# A nanobody against an archaeal ArsR-type protein

An asparagine in a surface loop of the target sits at the centre of this site, touched by two of the nanobody's three binding loops. The target is an HTH ArsR-type domain-containing protein from a Thermoproteota archaeon, possibly just one domain of it. Every structure and outcome here is a computed prediction, not a laboratory measurement.

Target sequence: MAGDYALKELLELMKLLSSETRLRILEILAEEPVYLEELARQMEMTRQAVLKHLEALSQLGIVSPLREQRGPRGPPRTFYMLNRSVHLSVHVGKGGVLLRTSSPARPERVSIEAVKRLMEEGESLVESDPDAALKLTEEALSELSDLEAYVLWLRERAARRKVYIW

Starting nanobody: QVQLQESGGGLVQAGGSLRLSCAASGSISDNNVMGWYRQAPGKQRELVAAISSVGITFYANSVKGRFTISRDNAANTVYLQMNSLKPEDTAVYYCNVRLYPDSGRAENYWGQGTQVTVSS

In silico complex, binder last:
């Protein structure tokens, strides 16, 4: 199940994230905002080459350009900041292709016991009613997706509180 | 459409503190950057601080260590805590939201501004 995203957007996200260069850019921006000139320096690329990657990332809101006003003496400087978390999972195996996405979120409840019960019930049915067992696995995957979103939510909160450069 | 309502400005002595708030209402996608800009008389509007949807922050050098930006995503509200205020901080402060909708181009919305005056 593809979660809340349209398939077209999900495929575009996969294309954007399939670049080692863009992943390196995202790793730098995951720490703090960076001016275009400094990012080009860190990437050992020209401003124009880095800008092409940044423009692609900006179209889906993964990265946001902002301008720092410097008064009347010259053009403002542009910096970039990470603005969107992206989490994708792909399973290809017997039973089909499962393509899932999620966003960090704090659920109203945590339900690891629900996953355990669904799996125990599914195992008890796998021989006699495999279709019911498959349906139970789909329900369990949905619960796991909620748990994973919660883990990612906490991970991101912890990362924001680790060290302030101030 | 998005409406922004600033509050919290006023007159304060140098060294004092103020807290600005900006509540965003209307059609707001989760994917946005919220920020504060300021404009002193006779000067261009300048970025003061920004905070992304994932909580990454930016501060202008002139305010680092004195100002703190934060956001409450459930309330679609951004805050600016301003400590150790200086007369140079006197300006109209504007809230900005840059939205990244699922389709279409990024959109920018601005508040009406709130006056901050720091007396020496």

Residues are numbered sequentially along each chain, not by an antibody scheme. The asparagine is the target's N83, met by binder N31 and V33 in CDR1 and S52, S53 and V54 in CDR2. Binder I56 lies against target A30, E32, P33, M81 and L82, binder F58 against target P33, E68 and F79, and binder Y100, in CDR3, against target G61 and S64. Each mutant is built on and compared with the baseline, the best design so far.

## CDR2 around the target's N83

Swapping in S52->T/Y59->Q is predicted to leave the nanobody a much weaker binder. In the baseline, binder S52 rests on target M81 and N83 and hydrogen-bonds to the backbone of L82, while binder Y59 makes no lasting contact. The mutant has no reliable docked structure. Threonine keeps the hydroxyl, but its extra methyl may crowd a close fit.

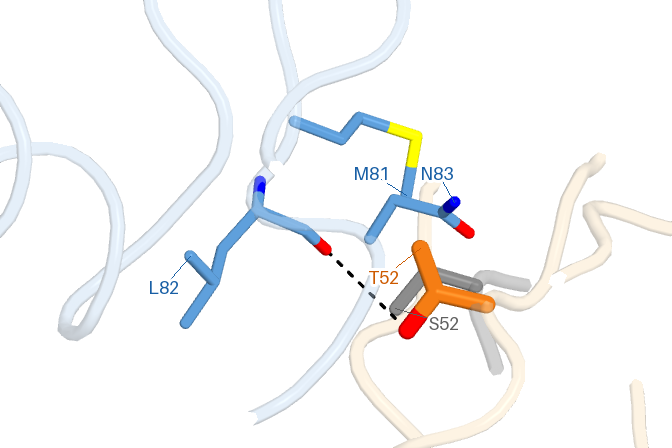
S52->T beside target M81, L82 and N83, with the old side chain gray, the new one orange and target residues blue. Here and below, any dashes link polar atoms that lie close in one sampled model; a bond that most other predictions lack is treated as absent in the text.

Against the target, V54->T/F58->Y performs far worse than the baseline in the prediction. Binder V54 normally nestles along target L82 through S85, and binder F58 covers target P33, E68 and F79. Both changes add a hydroxyl to a nonpolar side chain, which may be costly to bury. Without a trustworthy model of the complex, neither can be singled out.

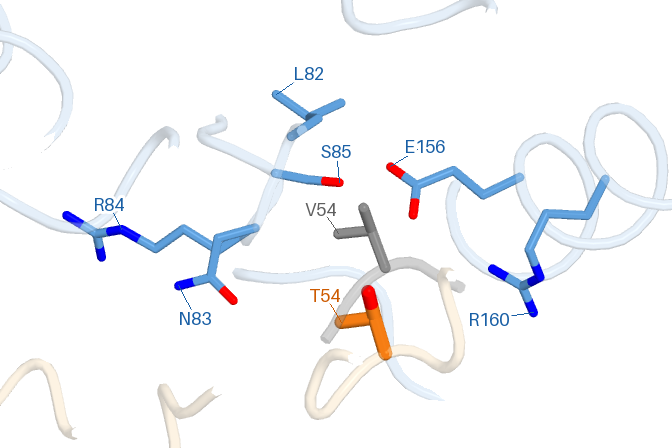
V54->T with target L82, N83, R84, S85, E156 and R160.

For S53->H/Y59->V, the predicted call is essentially no effect on binding. Binder H53 loses serine's side-chain hydrogen bond to target N83 but keeps the backbone bond and the packing. Binder position 59 stays away from the target. The lost bond may be dispensable, though the baseline stays as it is.

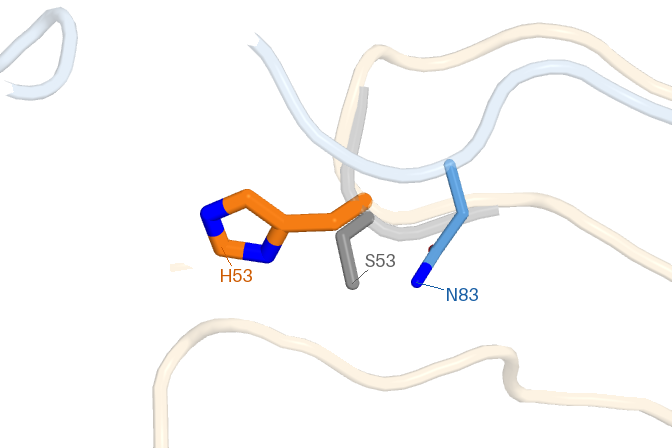
S53->H next to target N83.

Carrying S53->D/R98->N, the nanobody is probably a far weaker binder than the baseline. Binder S53 hydrogen-bonds to target N83, whereas binder R98, in CDR3, only grazes target S64, P65 and L66. No dependable complex emerges. Since histidine appears tolerated at 53, aspartate's charge is a likelier problem than its size, but N98 could also be responsible.

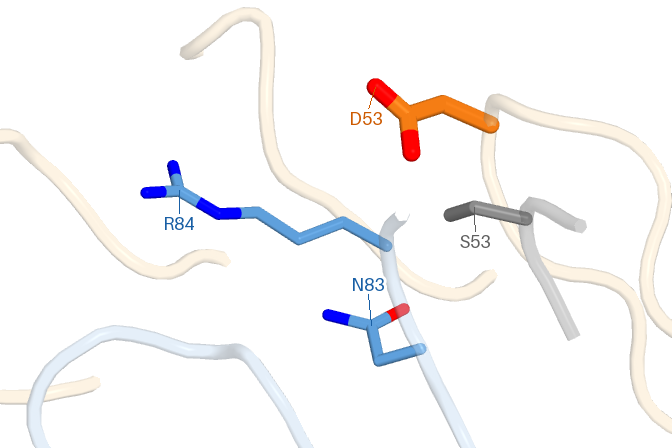
S53->D near target N83 and R84.

## The aromatic contacts and CDR3

Swapping in F58->N/Y59->L is expected to weaken binding greatly. The model cannot place this mutant with confidence. Binder position 59 has no regular contact and has already accepted valine, so suspicion falls on 58: a small polar amide is a poor substitute for a ring lying against target P33 and F79.

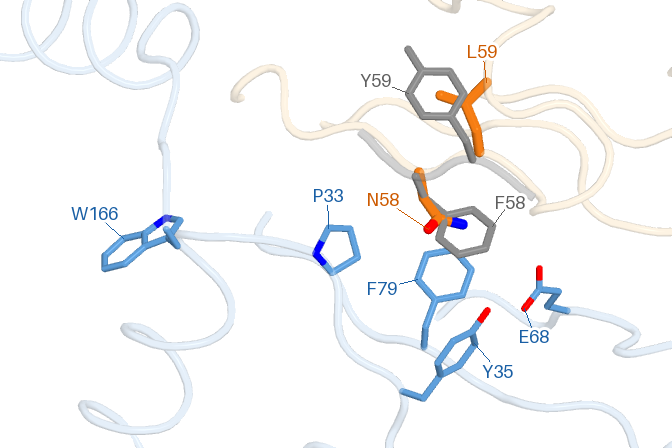
F58->N/Y59->L with target P33, Y35, E68, F79 and W166.

The G55->D/F58->G mutant is predicted to perform worse than the baseline. Binder D55 forms a salt bridge with target R160, which glycine only brushed, and framework residues Q44 and L47 pick up contacts. However, binder G58 retains just a trace of contact with target P33, and binder I56 slips off target M81. The gains apparently do not pay for the missing ring.

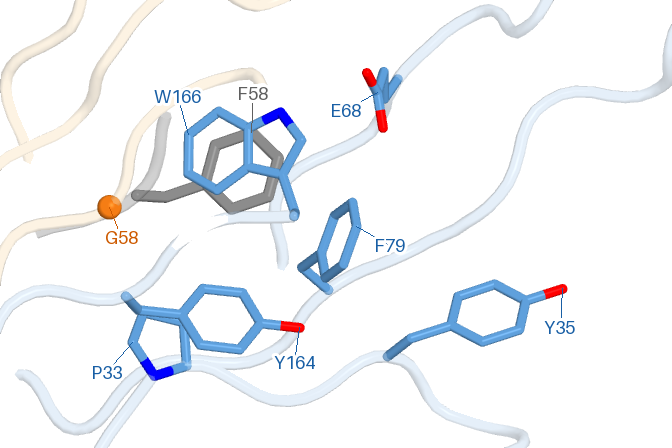
F58->G with target P33, Y35, E68, F79, Y164 and W166.

With V54->P/Y100->F, the predicted call is a large loss of binding. In the baseline, the backbone of binder V54 hydrogen-bonds to target R160, and binder Y100 hydrogen-bonds to target S64. Proline constrains the CDR2 turn and phenylalanine lacks tyrosine's hydroxyl. Either could matter, and there is no credible bound structure to tell them apart.

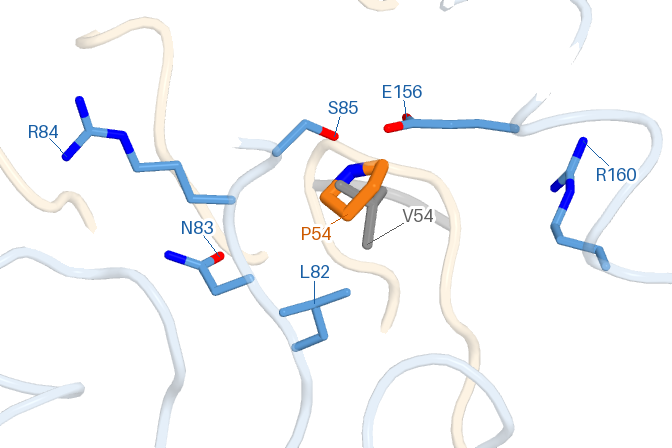
V54->P with target L82, N83, R84, S85, E156 and R160.

Carrying S29->T/R98->L, the nanobody is predicted to bind more strongly, and this mutant becomes the baseline. Binder position 29, in CDR1, has no stable contact either way, and binder L98 only skims target P65 and L66. Binder D102 no longer sits close to the like-charged target E9. Relief of that repulsion may help, but direct contacts explain little of the gain.

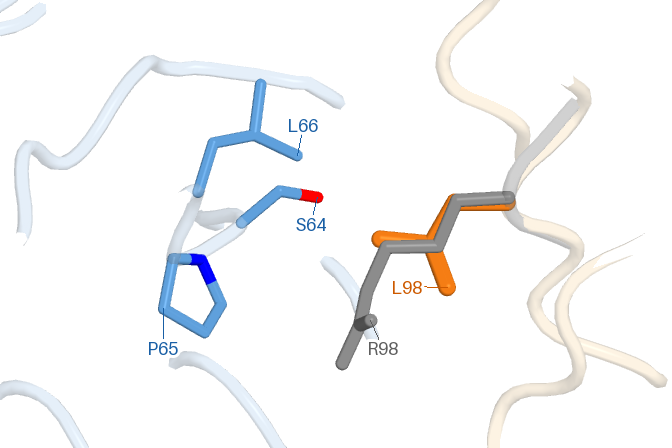
R98->L near target S64, P65 and L66.

## The patch between the target's A30 and M81

Swapping in I56->S/F58->Y leaves a much weaker binder in the prediction. Binder I56 spans target A30, E32, P33, M81 and L82, whereas serine makes only glancing contact with L29, M81 and L82. Binder Y58 keeps target F79, adds P33 and L66, and hydrogen-bonds to E68. The likeliest cost is the loss of nonpolar bulk at 56, though the tyrosine is not cleared.

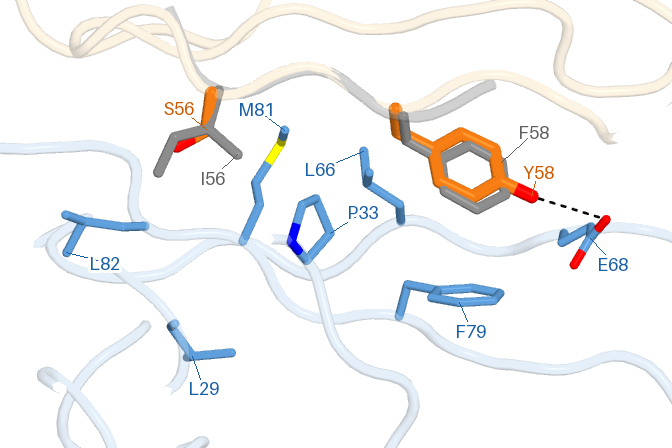
I56->S/F58->Y with target L29, P33, L66, E68, F79, M81 and L82.

Against the target, I51->N/I56->L is computed to fare far worse than the baseline. Binder L56 holds target A30 and L82 but releases E32, P33 and M81, and binder F58 loses target E68. Leucine is as large as isoleucine, so shape may matter here. Binder position 51 has no steady contact, but it usually faces a nanobody's core, where asparagine could unsettle CDR2.

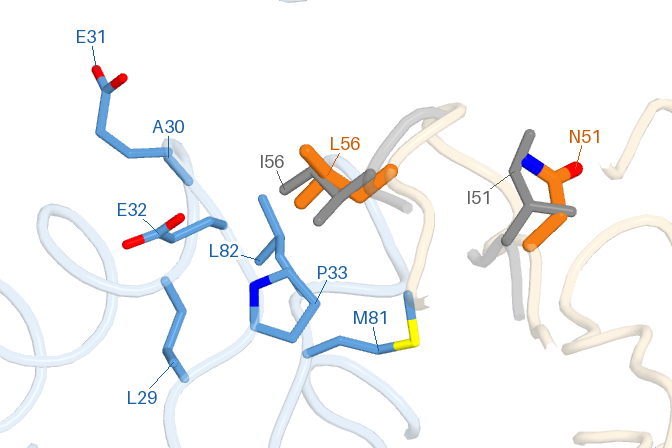
I51->N/I56->L with target L29, A30, E31, E32, P33, M81 and L82.

The predicted call on S52->L/T57->N is sharply reduced binding. Leucine cannot make binder S52's hydrogen bond to the backbone of target L82, and binder T57 has only faint contacts with target P33 and M81 to lose. No convincing complex forms. As with threonine, a larger side chain at 52 may not fit, although both tests include a second change.

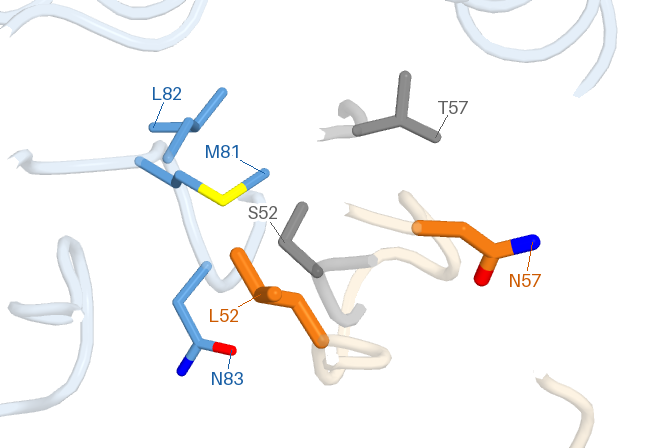
S52->L/T57->N with target M81, L82 and N83.

Carrying A50->S/D102->E, the nanobody is probably a much weaker binder than the baseline. Binder position 50, in CDR2, lightly touches target L66 and M81 both before and after. Binder E102 gains packing and a backbone hydrogen bond with target Y5, where aspartate had no lasting partner. These contacts do not account for the drop.

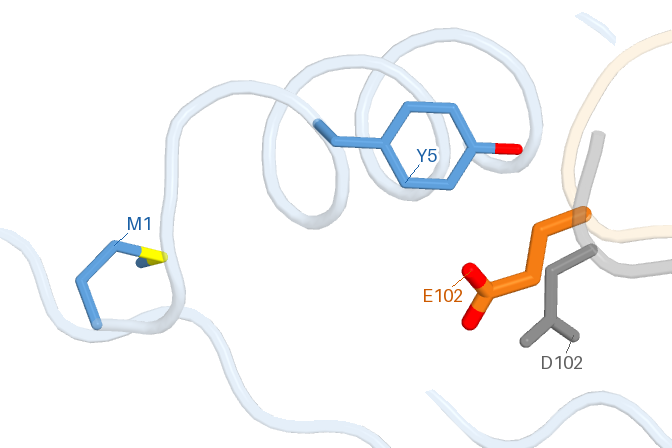
D102->E near target M1 and Y5.

Swapping in I56->M/D102->S is predicted to make a stronger binder, and both changes join the baseline. Binder M56 keeps target A30, E32, P33 and M81, trading L82 for E31. Binder V54 gains a backbone-to-backbone hydrogen bond with target N83, while binder S102 has no persistent contact. Flexible methionine may follow this surface better, but removing the charge at 102 could contribute too.

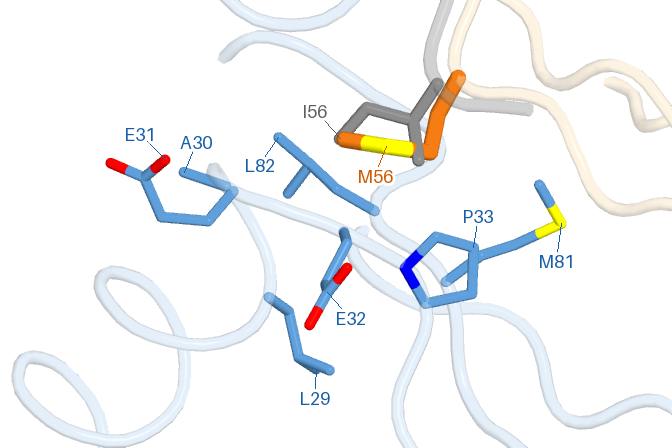
I56->M with target L29, A30, E31, E32, P33, M81 and L82.

## CDR1 and the flanks of CDR2

The N31->E/V54->L mutant performs worse than the baseline in the model. Binder E31 gains a salt bridge to target R84 but gives up asparagine's hydrogen bonds to target N83 and the L60 backbone. Binder L54 still covers target L82 through S85, without the backbone bond to N83, and binder M56 loses target P33 and M81. The larger side chains may push CDR2 out of position.

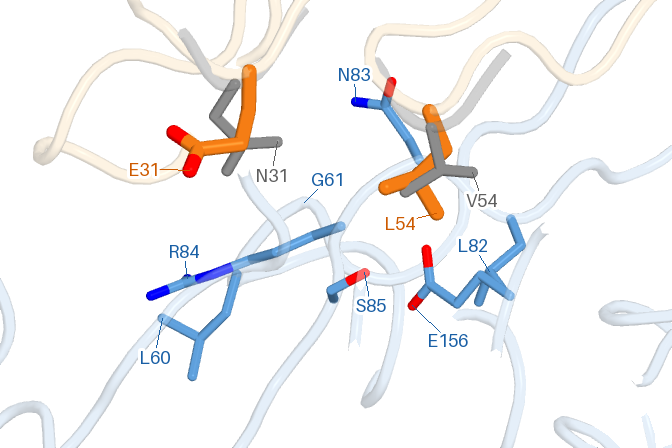
N31->E/V54->L with target L60, G61, L82, N83, R84, S85 and E156.

For M56->A/F58->Y, the predicted call is a steep fall in binding. Binder A56 abandons target A30 through P33 and scarcely reaches M81 and L82. Binder Y58 again hydrogen-bonds to target E68, while framework L47 loses target F79. As with serine, a short side chain at 56 probably leaves the patch unfilled, though tyrosine accompanies both.

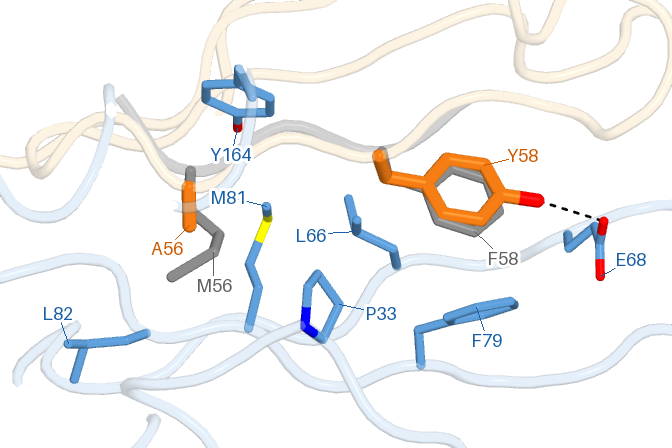
M56->A/F58->Y with target P33, L66, E68, F79, M81, L82 and Y164.

Carrying A50->S/T57->I, the nanobody is probably a weaker binder than the baseline. Binder S50 keeps alanine's slight contact with target L66 and M81. Binder I57 still brushes target P33 but no longer M81 or Y164, and binder N31 picks up target R84. Such small shifts explain little. Both S50 mutants score as losses, so a hydroxyl may be unwelcome beside these nonpolar residues.

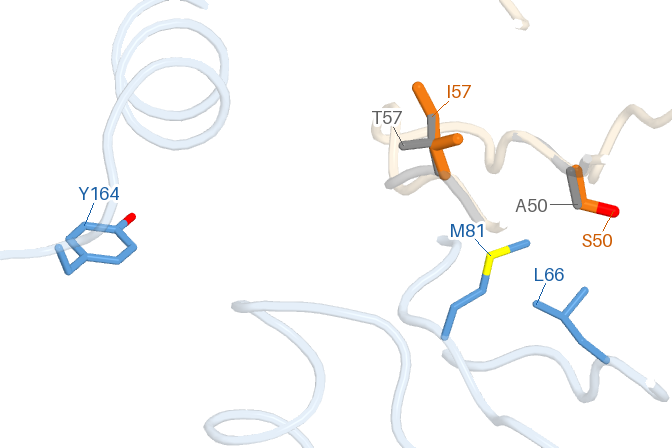
A50->S/T57->I with target L66, M81 and Y164.

## The assembled interface

The best design carries S29->T/I56->M/R98->L/D102->S. It is predicted to bind better than the starting nanobody, with moderate confidence in the modelled interface.

Final sequence: QVQLQESGGGLVQAGGSLRLSCAASGSITDNNVMGWYRQAPGKQRELVAAISSVGMTFYANSVKGRFTISRDNAANTVYLQMNSLKPEDTAVYYCNVLLYPSSGRAENYWGQGTQVTVSS

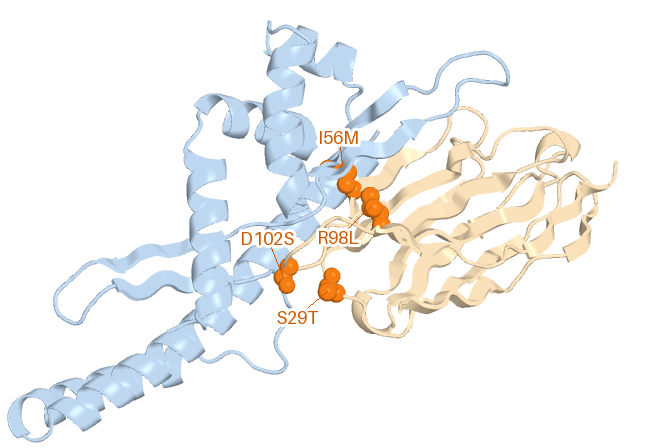
The whole final complex, with the target pale blue, the binder pale orange and side chains that differ from the start as orange spheres.

## What this target wants

The predictions favor a CDR2 fitted closely to the target's M81 through S85, with N83 as the hub of the hydrogen bonds. On the binder, that means keeping asparagine at 31, small serine at 52 and compact valine at 54, with serine or histidine at 53.

Beside this polar centre, they favor nonpolar cover: methionine, or else isoleucine, at binder 56 across target A30 through P33 and M81, and phenylalanine at binder 58 against target E68 and F79. Binder Y100 holds target G61 and S64. The best design has uncharged residues at binder 98 and 102, although neither makes a firm contact.

Every mutant changes two positions, so these preferences are inferences. The predictions argue against enlarging binder 52, shortening 56, removing the ring at 58 or adding a hydroxyl at 50, 54 or 58. They also give no reason to trade existing packing or hydrogen bonds for a salt bridge to target R84 or R160.